Fitting a minibinder to the helices and sheet of a COMM domain protein

A surface of greasy side chains, charged groups and exposed backbone poses a mixed chemical problem. A binder must cover the nonpolar parts without crowding them, and repay any polar group it takes away from water with a new partner. Here the surface belongs to COMM domain-containing protein 3 from Panagrolaimidae, and the binder has 69 residues.

Target sequence: MPFSLTKLIEDCAREAGNEDFNVIDEICSGMVSAHALARGPIWHGMIRKIIAEAARARLSSEQLKSHLNAANAPFTDKLMEAYEKYGEDMTKALERIGYRYPSLTETQWKVSGLMESNNEKRIKAPLVEMTLKALPTGGDKSDEFNFVCTKDELLELQNVVREAENMLAKLVQK

Starting binder: SMTFKEFKDSIEVIVAEAEKIDDNNYLKTITIYFKDGSVLPASKIVDKNDIGSPPSDLDEIIQEAIKEI

This is the structural model for those sequences.
Amino acid sequence: MPFSLTKLIEDCAREAGNEDFNVIDEICSGMVSAHALARGPIWHGMIRKIIAEAARARLSSEQLKSHLNAANAPFTDKLMEAYEKYGEDMTKALERIGYRYPSLTETQWKVSGLMESNNEKRIKAPLVEMTLKALPTGGDKSDEFNFVCTKDELLELQNVVREAENMLAKLVQK
Amino acid sequence: SMTFKEFKDSIEVIVAEAEKIDDNNYLKTITIYFKDGSVLPASKIVDKNDIGSPPSDLDEIIQEAIKEI
Repeated sequence: MPFSLTKLIEDCAREAGNEDFNVIDEICSGMVSAHALARGPIWHGMIRKIIAEAARARLSSEQLKSHLNAANAPFTDKLMEAYEKYGEDMTKALERIGYRYPSLTETQWKVSGLMESNNEKRIKAPLVEMTLKALPTGGDKSDEFNFVCTKDELLELQNVVREAENMLAKLVQK
Repeated sequence: SMTFKEFKDSIEVIVAEAEKIDDNNYLKTITIYFKDGSVLPASKIVDKNDIGSPPSDLDEIIQEAIKEI
């Protein structure tokens, strides 16, 4: 499923329920400063992701508010206050990563299957067509990567990606 | 559409890296470098305690596709 900011906001609203949303200011302050935040419930992490994705997409306050209203988010007022208050500092913190690092800009996949009829032939495993678009460093145009794979081949790709992640994990161990 | 074998055989190396944003937040990037010089990056902001843990942004996308199969 492609990523949707409105979907993330809806999920966050479900996790947060009727909590006290004043903590959102502390969350955003911690993102833009070197201040450690206490461990909190999962919706705090979702707030961080919402803010980061909005800043990465360069949403205006009006555009972000439109997403929040579409999701009927109970934290709309507090999140908008924080986005407007920290926007410049948030943009500066993310410019080194959101602007200067290439990133995925679009993801899609399509699942299909083949079933041979009449003779009880084996049902072929489902195929997945993956489409990934990414913006290269300093580029104006996304590169597109498209391939067809089985579930086992996706698992193989996942393992290769995780090998790289495991090497990173070794480097950051104390 | 290329086959998975063609896709995988075109990969030169996959690199994971992390850049500090602040005391608690890092930009984690997984980059696939292809033999023809093209590049497929995937970046995600993670907590400092999660730098070495799956999922990266790319891992999450693969996992979501697997769930639909």

All structures here are computed, and the effect of each mutation is inferred from a model's assessment of the interface, not from measurement. Each mutant is built on the best design so far, called the template, and compared with it. Mutations are always in the binder, and the partners named for them belong to the target.

The first mutant combines P41S and I51P. Pro41 rests on the target's Pro102, Ser103 and Ala134 and shares a backbone hydrogen bond with Leu104, while Ile51 lies against Leu168 and Val172. The pair is predicted to impair binding. Ser41 adds hydrogen bonds to Pro102 but gives up the packing, and Pro51 has no lasting partner, so lost nonpolar contact is a likely cause.

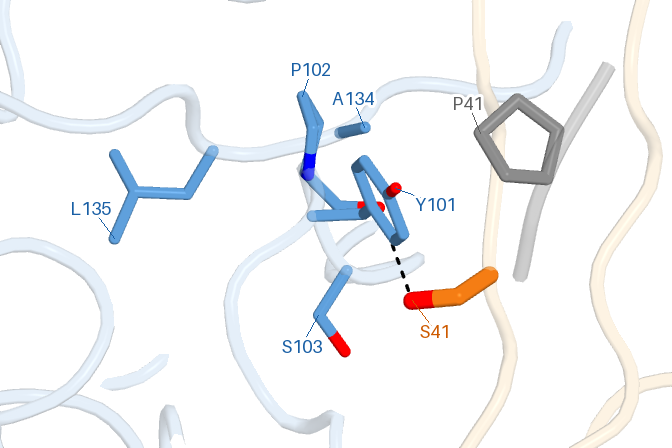
P41S near the target's Pro102, Ser103 and Ala134, with the old side chain gray, the new one orange and target residues blue. Each close-up shows one of several predicted models, with close polar atoms joined by dashes; some don't hold up in repeat predictions, and the text doesn't count them.

Next come E17T, D22V and A42Q. Glu17 grazes Leu168, Asp22 brushes Gly30, Met31 and Ala34, and Ala42 sits on Leu104. This mutant scores below the template. Val22 settles on Met31 and the other two keep their partners, but the binder's Ala65 loses the target's Met130. No single mutation clearly explains the decline.

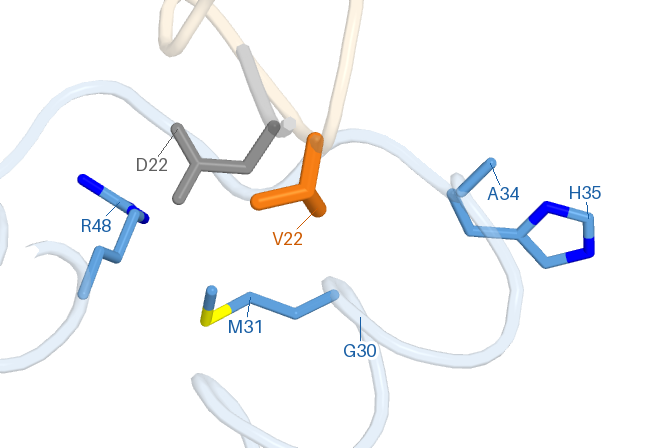
D22V, with the old binder laid onto the new pose, near the target's Gly30, Met31 and Ala34.

F7N and L40H replace Phe7, which packs against Phe147 and Leu157, and Leu40, which meets Leu132 and Phe145. Predicted affinity decreases sharply, and the model cannot place the binder reliably. Both mutations put polar groups in oily surroundings, probably costing hydration with little in return.

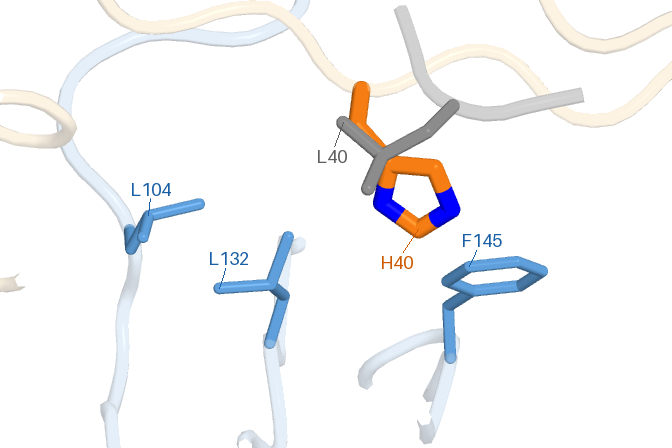
L40H beside the target's Leu104, Leu132 and Phe145.

In the mutant with M2Y, E19W and A65T, Met2 originally covers Phe147 and pairs its backbone with Val148. Glu19 skims Ile97 and Tyr101, and Ala65 nestles against Trp109 and Met130. The result is far inferior by the score, with no trustworthy bound arrangement. All three side chains grow, so crowding is plausible, though its location is unknown.

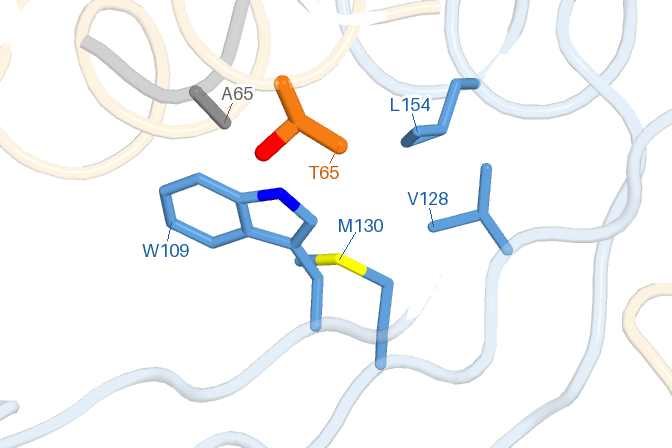
A65T among the target's Trp109, Val128, Met130 and Leu154.

A18L enlarges an alanine lying on Leu168, and I45V shortens an isoleucine that only brushes Ala52. Together they come out far behind in the prediction. Leu18 keeps Leu168 and Val45 grazes Lys49, while the binder's Ile51 loses Leu168 and its Ala65 loses Met130. The larger residue at 18 may displace its neighbors, but these shifts explain so large a drop only weakly.

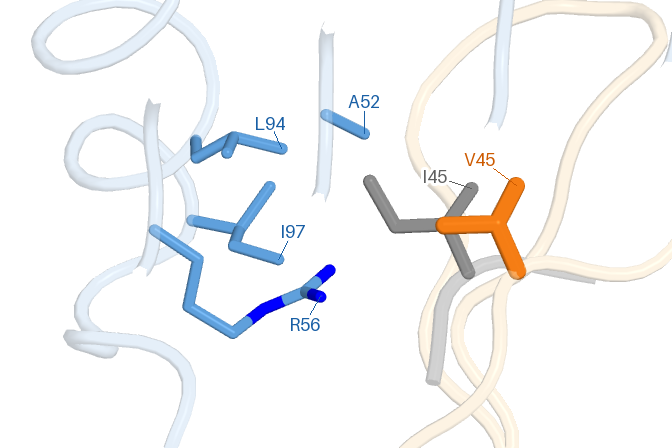
I45V with the target's Ala52, Arg56, Leu94 and Ile97.

K8D, S43Y and A65L follow. Lys8 forms a salt bridge with Glu156, Ser43 lies lightly against Arg56, Pro102 and Ser103, and Ala65 faces Trp109 and Met130. They are predicted to impair binding greatly. Asp8 loses its partner, as expected of an acid facing an acid. Tyr43 packs on Arg56, Tyr99 and Ser103, and Leu65 adds Leu154, but the binder's Glu64 and Glu68 lose interactions with Trp109. Extra bulk may be prying the helix away.

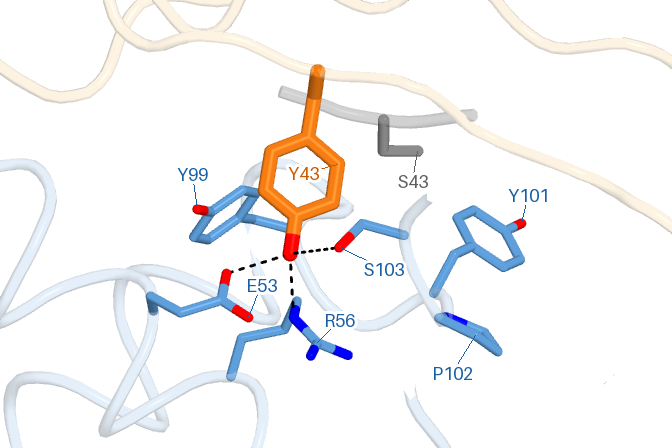
S43Y near the target's Arg56, Tyr99 and Ser103.

I14V trims an isoleucine touching Val160 and Ala164, and E64M replaces a glutamate lying on Trp109. Predicted affinity increases, and this mutant becomes the template. Both new residues keep the same partners. Methionine plausibly suits an indole ring better than a carboxylate does, and valine may fit more easily against the target helix, but their contributions cannot be separated.

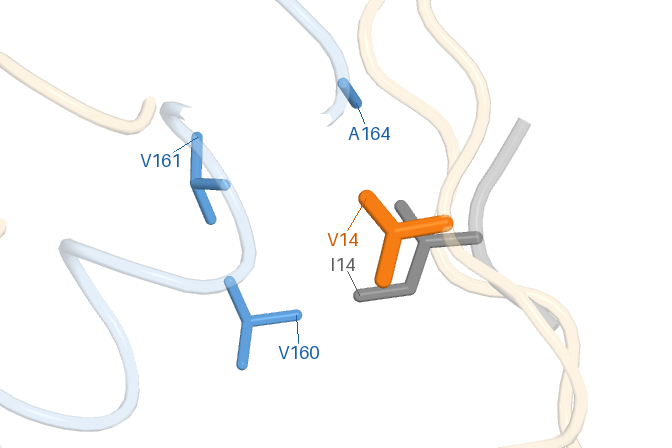
I14V facing the target's Val160, Val161 and Ala164.

On this template, V14S, I62R and A65H alter Val14, on Val160 and Ala164, Ile62, on Leu154, Leu157 and Gln158, and Ala65, on Trp109 and Met130. The mutant scores far below the template and yields no dependable complex. Three largely nonpolar contacts receive polar or charged groups, and any of them could be responsible.

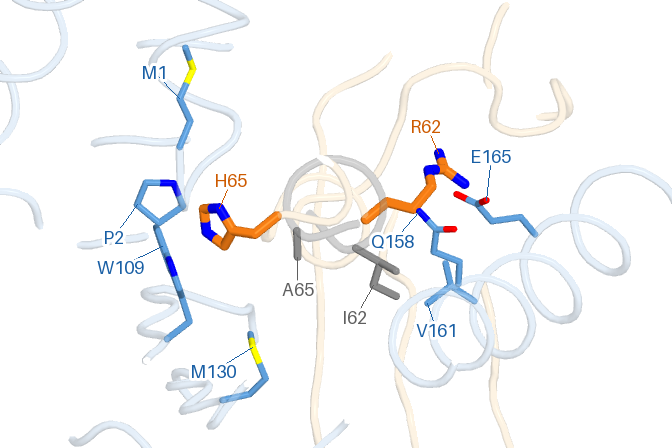
I62R and A65H near the target's Trp109, Met130, Gln158 and Val161.

Another mutant carries L27P, F34Y and M64F, at residues that pack on Tyr101, Phe145 and Trp109, respectively. Predicted affinity falls steeply, and the binder's placement becomes uncertain. Proline removes a backbone hydrogen bond donor from a strand and may disturb the binder's fold, although the two aromatic substitutions could also contribute.

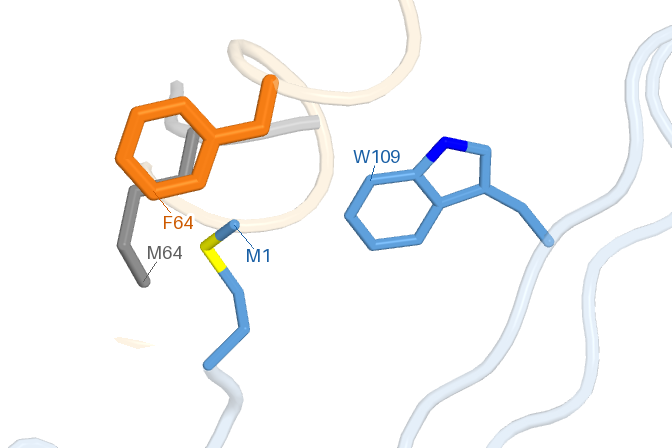
M64F beside the target's Met1 and Trp109.

K20P changes a lysine with no regular partner, and V39I extends a valine just reaching Pro136 and Phe145. The prediction is essentially unchanged, so the template stays. Ile39 packs on Pro102 and Pro20 grazes Ile97, but the binder's Leu27 and Ser43 both let go of Tyr101. Gains and losses may cancel.

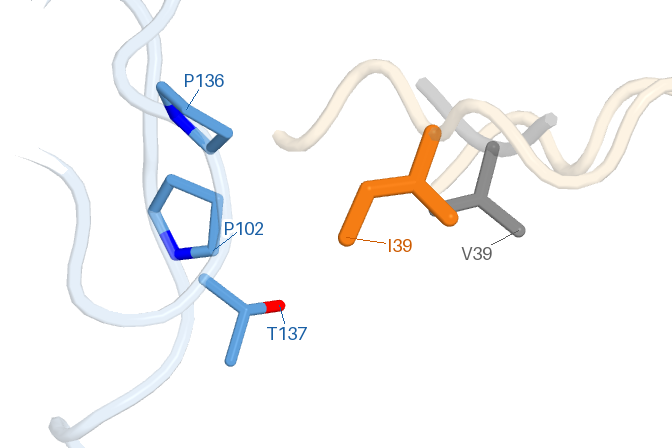
V39I near the target's Pro102, Pro136 and Thr137.

K8Y, G52A and E68S are tried together. Lys8 pairs with Glu156, Gly52 skims Ala169 and Val172, and Glu68 both packs against and hydrogen bonds to Trp109. This mutant scores level with the template and is not kept. Tyr8 lies across Glu156 and Val160, Ala52 meets Ala169, and Ser68 preserves the hydrogen bond. New packing may make up for the missing salt bridge.

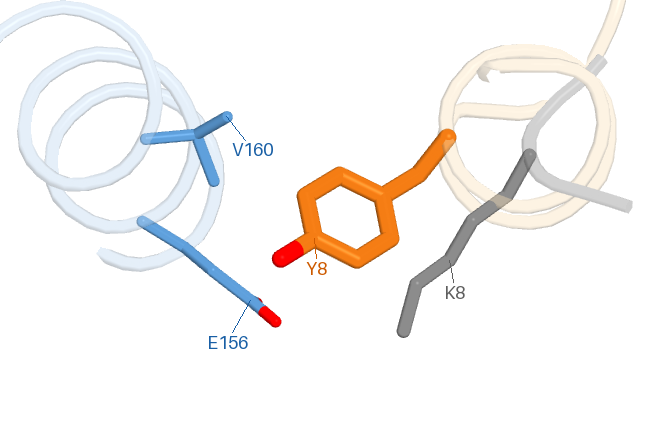
K8Y with the target's Glu156 and Val160.

K8Y appears again, replacing the same salt-bridging lysine, now with S38R at a serine that brushes Phe145. Predicted affinity holds steady, and the template is retained. Tyr8 again covers Glu156 and Val160, and Arg38 leans on Phe145. The two tyrosine mutants suggest that position 8 can do without a positive charge.

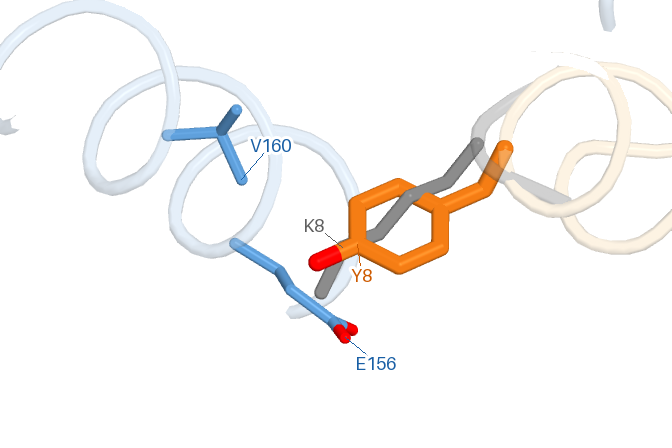
K8Y, in the mutant with S38R, beside the target's Glu156 and Val160.

D22S, S43P and P54V come next. In the template, Asp22 grazes Ala34 and Pro54 grazes Glu165, while Ser43 packs on Tyr101 and Ser103 and hydrogen bonds to the backbone of Pro102. The mutant is inferior by the score. Ser22 makes only glancing contacts, Val54 has no stable partner, and Pro43 just reaches Ser103. Losing the hydrogen bond and snug fit at 43 is one reasonable explanation.

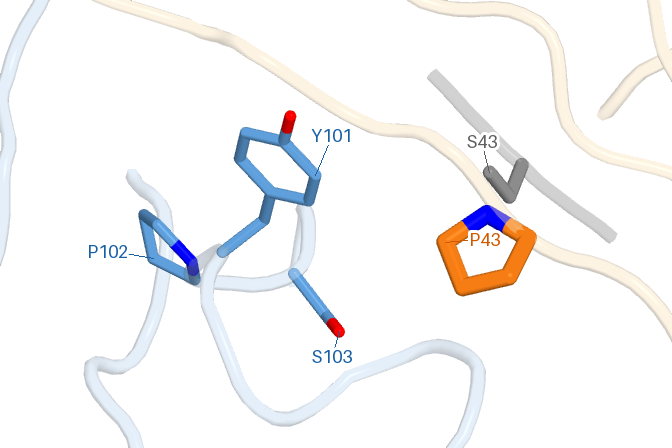
S43P near the target's Tyr101, Pro102 and Ser103.

V14Y puts a ring where valine meets Val160 and Ala164, and N49Y replaces an asparagine with no consistent contact. The pair comes out behind in the prediction. Tyr14 shifts to Leu157, Val160 and Val161, leaving Ala164, and Tyr49 reaches Ala38 and Arg39. More contact need not mean a better fit, and position 14 may favor a compact side chain.

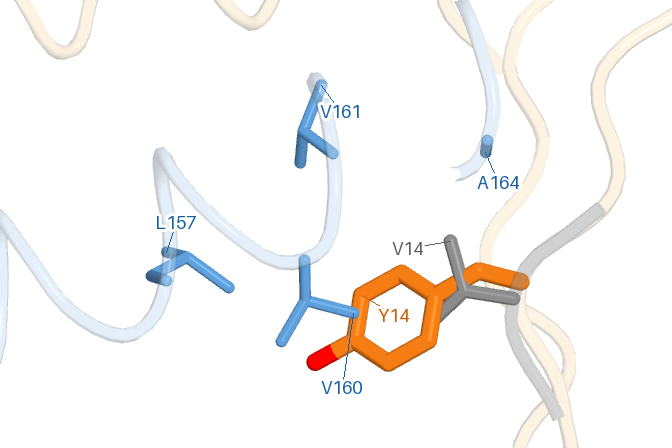
V14Y among the target's Leu157, Val160, Val161 and Ala164.

F7V, A18F and D57E change Phe7, on Phe147 and Leu157, Ala18, now lightly touching Leu168, and Asp57, salt-bridged to Lys49. They are predicted to impair binding severely. Glu57 keeps the bridge, but Val7 no longer reaches Leu157, and the binder's Pro41 loses its backbone bond to Leu104. Phe18 packs on Leu168 while the binder's Ile51 leaves it, echoing A18L. Too little bulk at 7 and too much at 18 are both suspects.

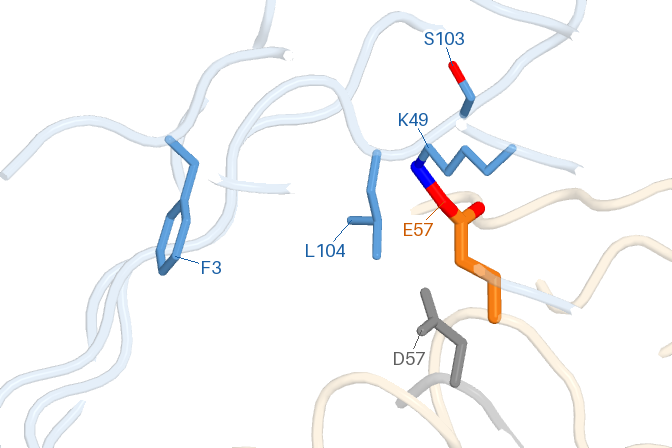
D57E near the target's Lys49, Ser103 and Leu104.

A16V, S43D and I66E affect Ala16, against Ala164 and Leu168, Ser43, on the Tyr101 to Ser103 loop, and Ile66, against Lys151, Leu154 and Leu155. The mutant falls far behind in the prediction, without a credible binding geometry. A carboxylate between leucines is probably costly, as is one facing a backbone carbonyl, and Val16 may add crowding.

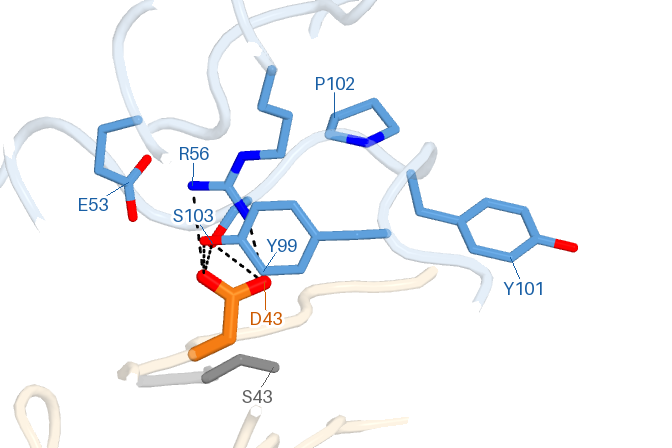
S43D with the target's Arg56, Tyr101, Pro102 and Ser103.

E17K reverses a charge that barely reaches Leu168, and I61M replaces an isoleucine resting on Thr107. The mutant is neither superior nor inferior by the score, and is set aside. Lys17 remains peripheral, while Met61 spreads across Thr107, Trp109, Met130 and Leu132. The cost of ordering a flexible chain may offset its wider reach.

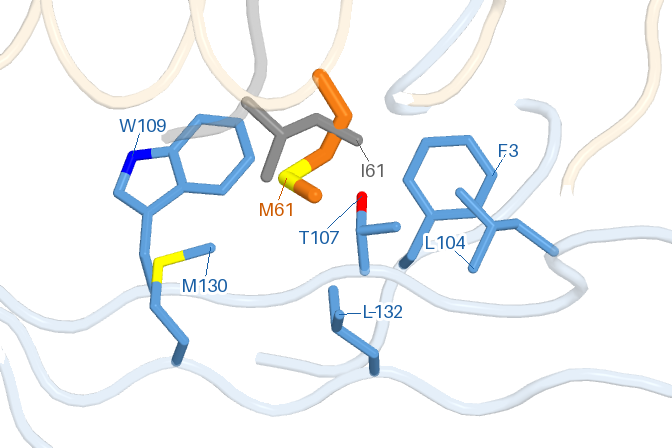
I61M against the target's Thr107, Trp109, Met130 and Leu132.

E17T, D22N and V39I alter three lightly engaged residues, with Glu17 near Leu168, Asp22 near Ala34, and Val39 near Pro136 and Phe145. The combination is predicted to improve binding and becomes the template. Thr17 still only grazes Leu168, but Asn22 hydrogen bonds to the backbone of Met31 and Ser33, and Ile39 pairs its backbone with Leu135. An amide can donate hydrogen bonds that aspartate cannot, making Asn22 an attractive explanation. However, E17T and V39I have only appeared in other combinations, so the credit remains shared.

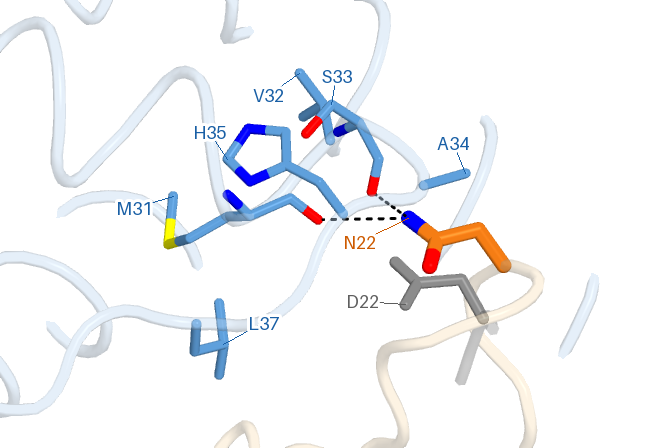
D22N beside the target's Met31, Val32, Ser33 and Ala34.

This is the best design of the series, carrying I14V, E17T, D22N, V39I and E64M. It scores far above the starting binder, with a confidently modelled interface.

Final binder: SMTFKEFKDSIEVVVATAEKINDNNYLKTITIYFKDGSILPASKIVDKNDIGSPPSDLDEIIQMAIKEI

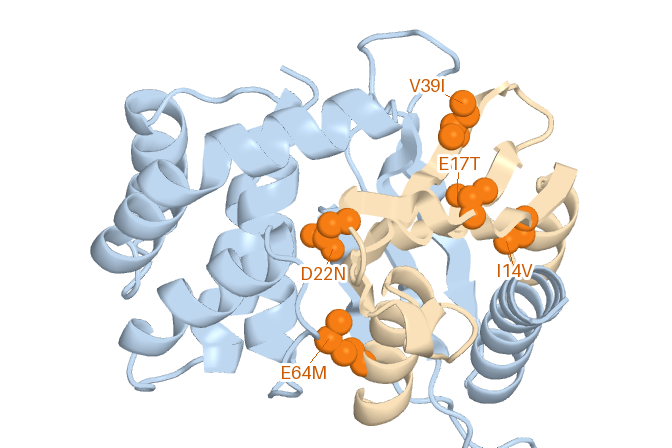
The whole final complex, with the target pale blue, the binder pale orange and side chains that differ from the start as orange spheres.

The predictions favor a binder that keeps its nonpolar contacts closely fitted. Its Phe4 and Phe7 cover the target's Phe147 and Leu157, its Leu40 covers Leu132, and its Ile62 and Ile66 lie along Leu154 and its neighbors. Against the target's Val160, Ala164 and Leu168, compact side chains are favored, with valine at binder position 14 and alanine at 16 and 18. At the target's Trp109, the preferred arrangement is methionine at 64, a small residue at 65 and a hydrogen-bonding group at 68.

Polar groups appear most useful where they have a definite partner, as with the binder's Asn22 at the Met31 and Ser33 backbone, its small Ser43 at the loop around Pro102, and its Asp57 and Asp59 at Lys49 and Arg162. Backbone pairing with the target's Leu104, Leu135 and Val148 is worth preserving, while binder positions 8, 17 and 61 seem more permissive. Although every mutation was tested in company, the predictions argue against polar groups in the oily contacts, added bulk at 18 or 65, an acid facing Glu156, and proline at strand positions 27 and 43.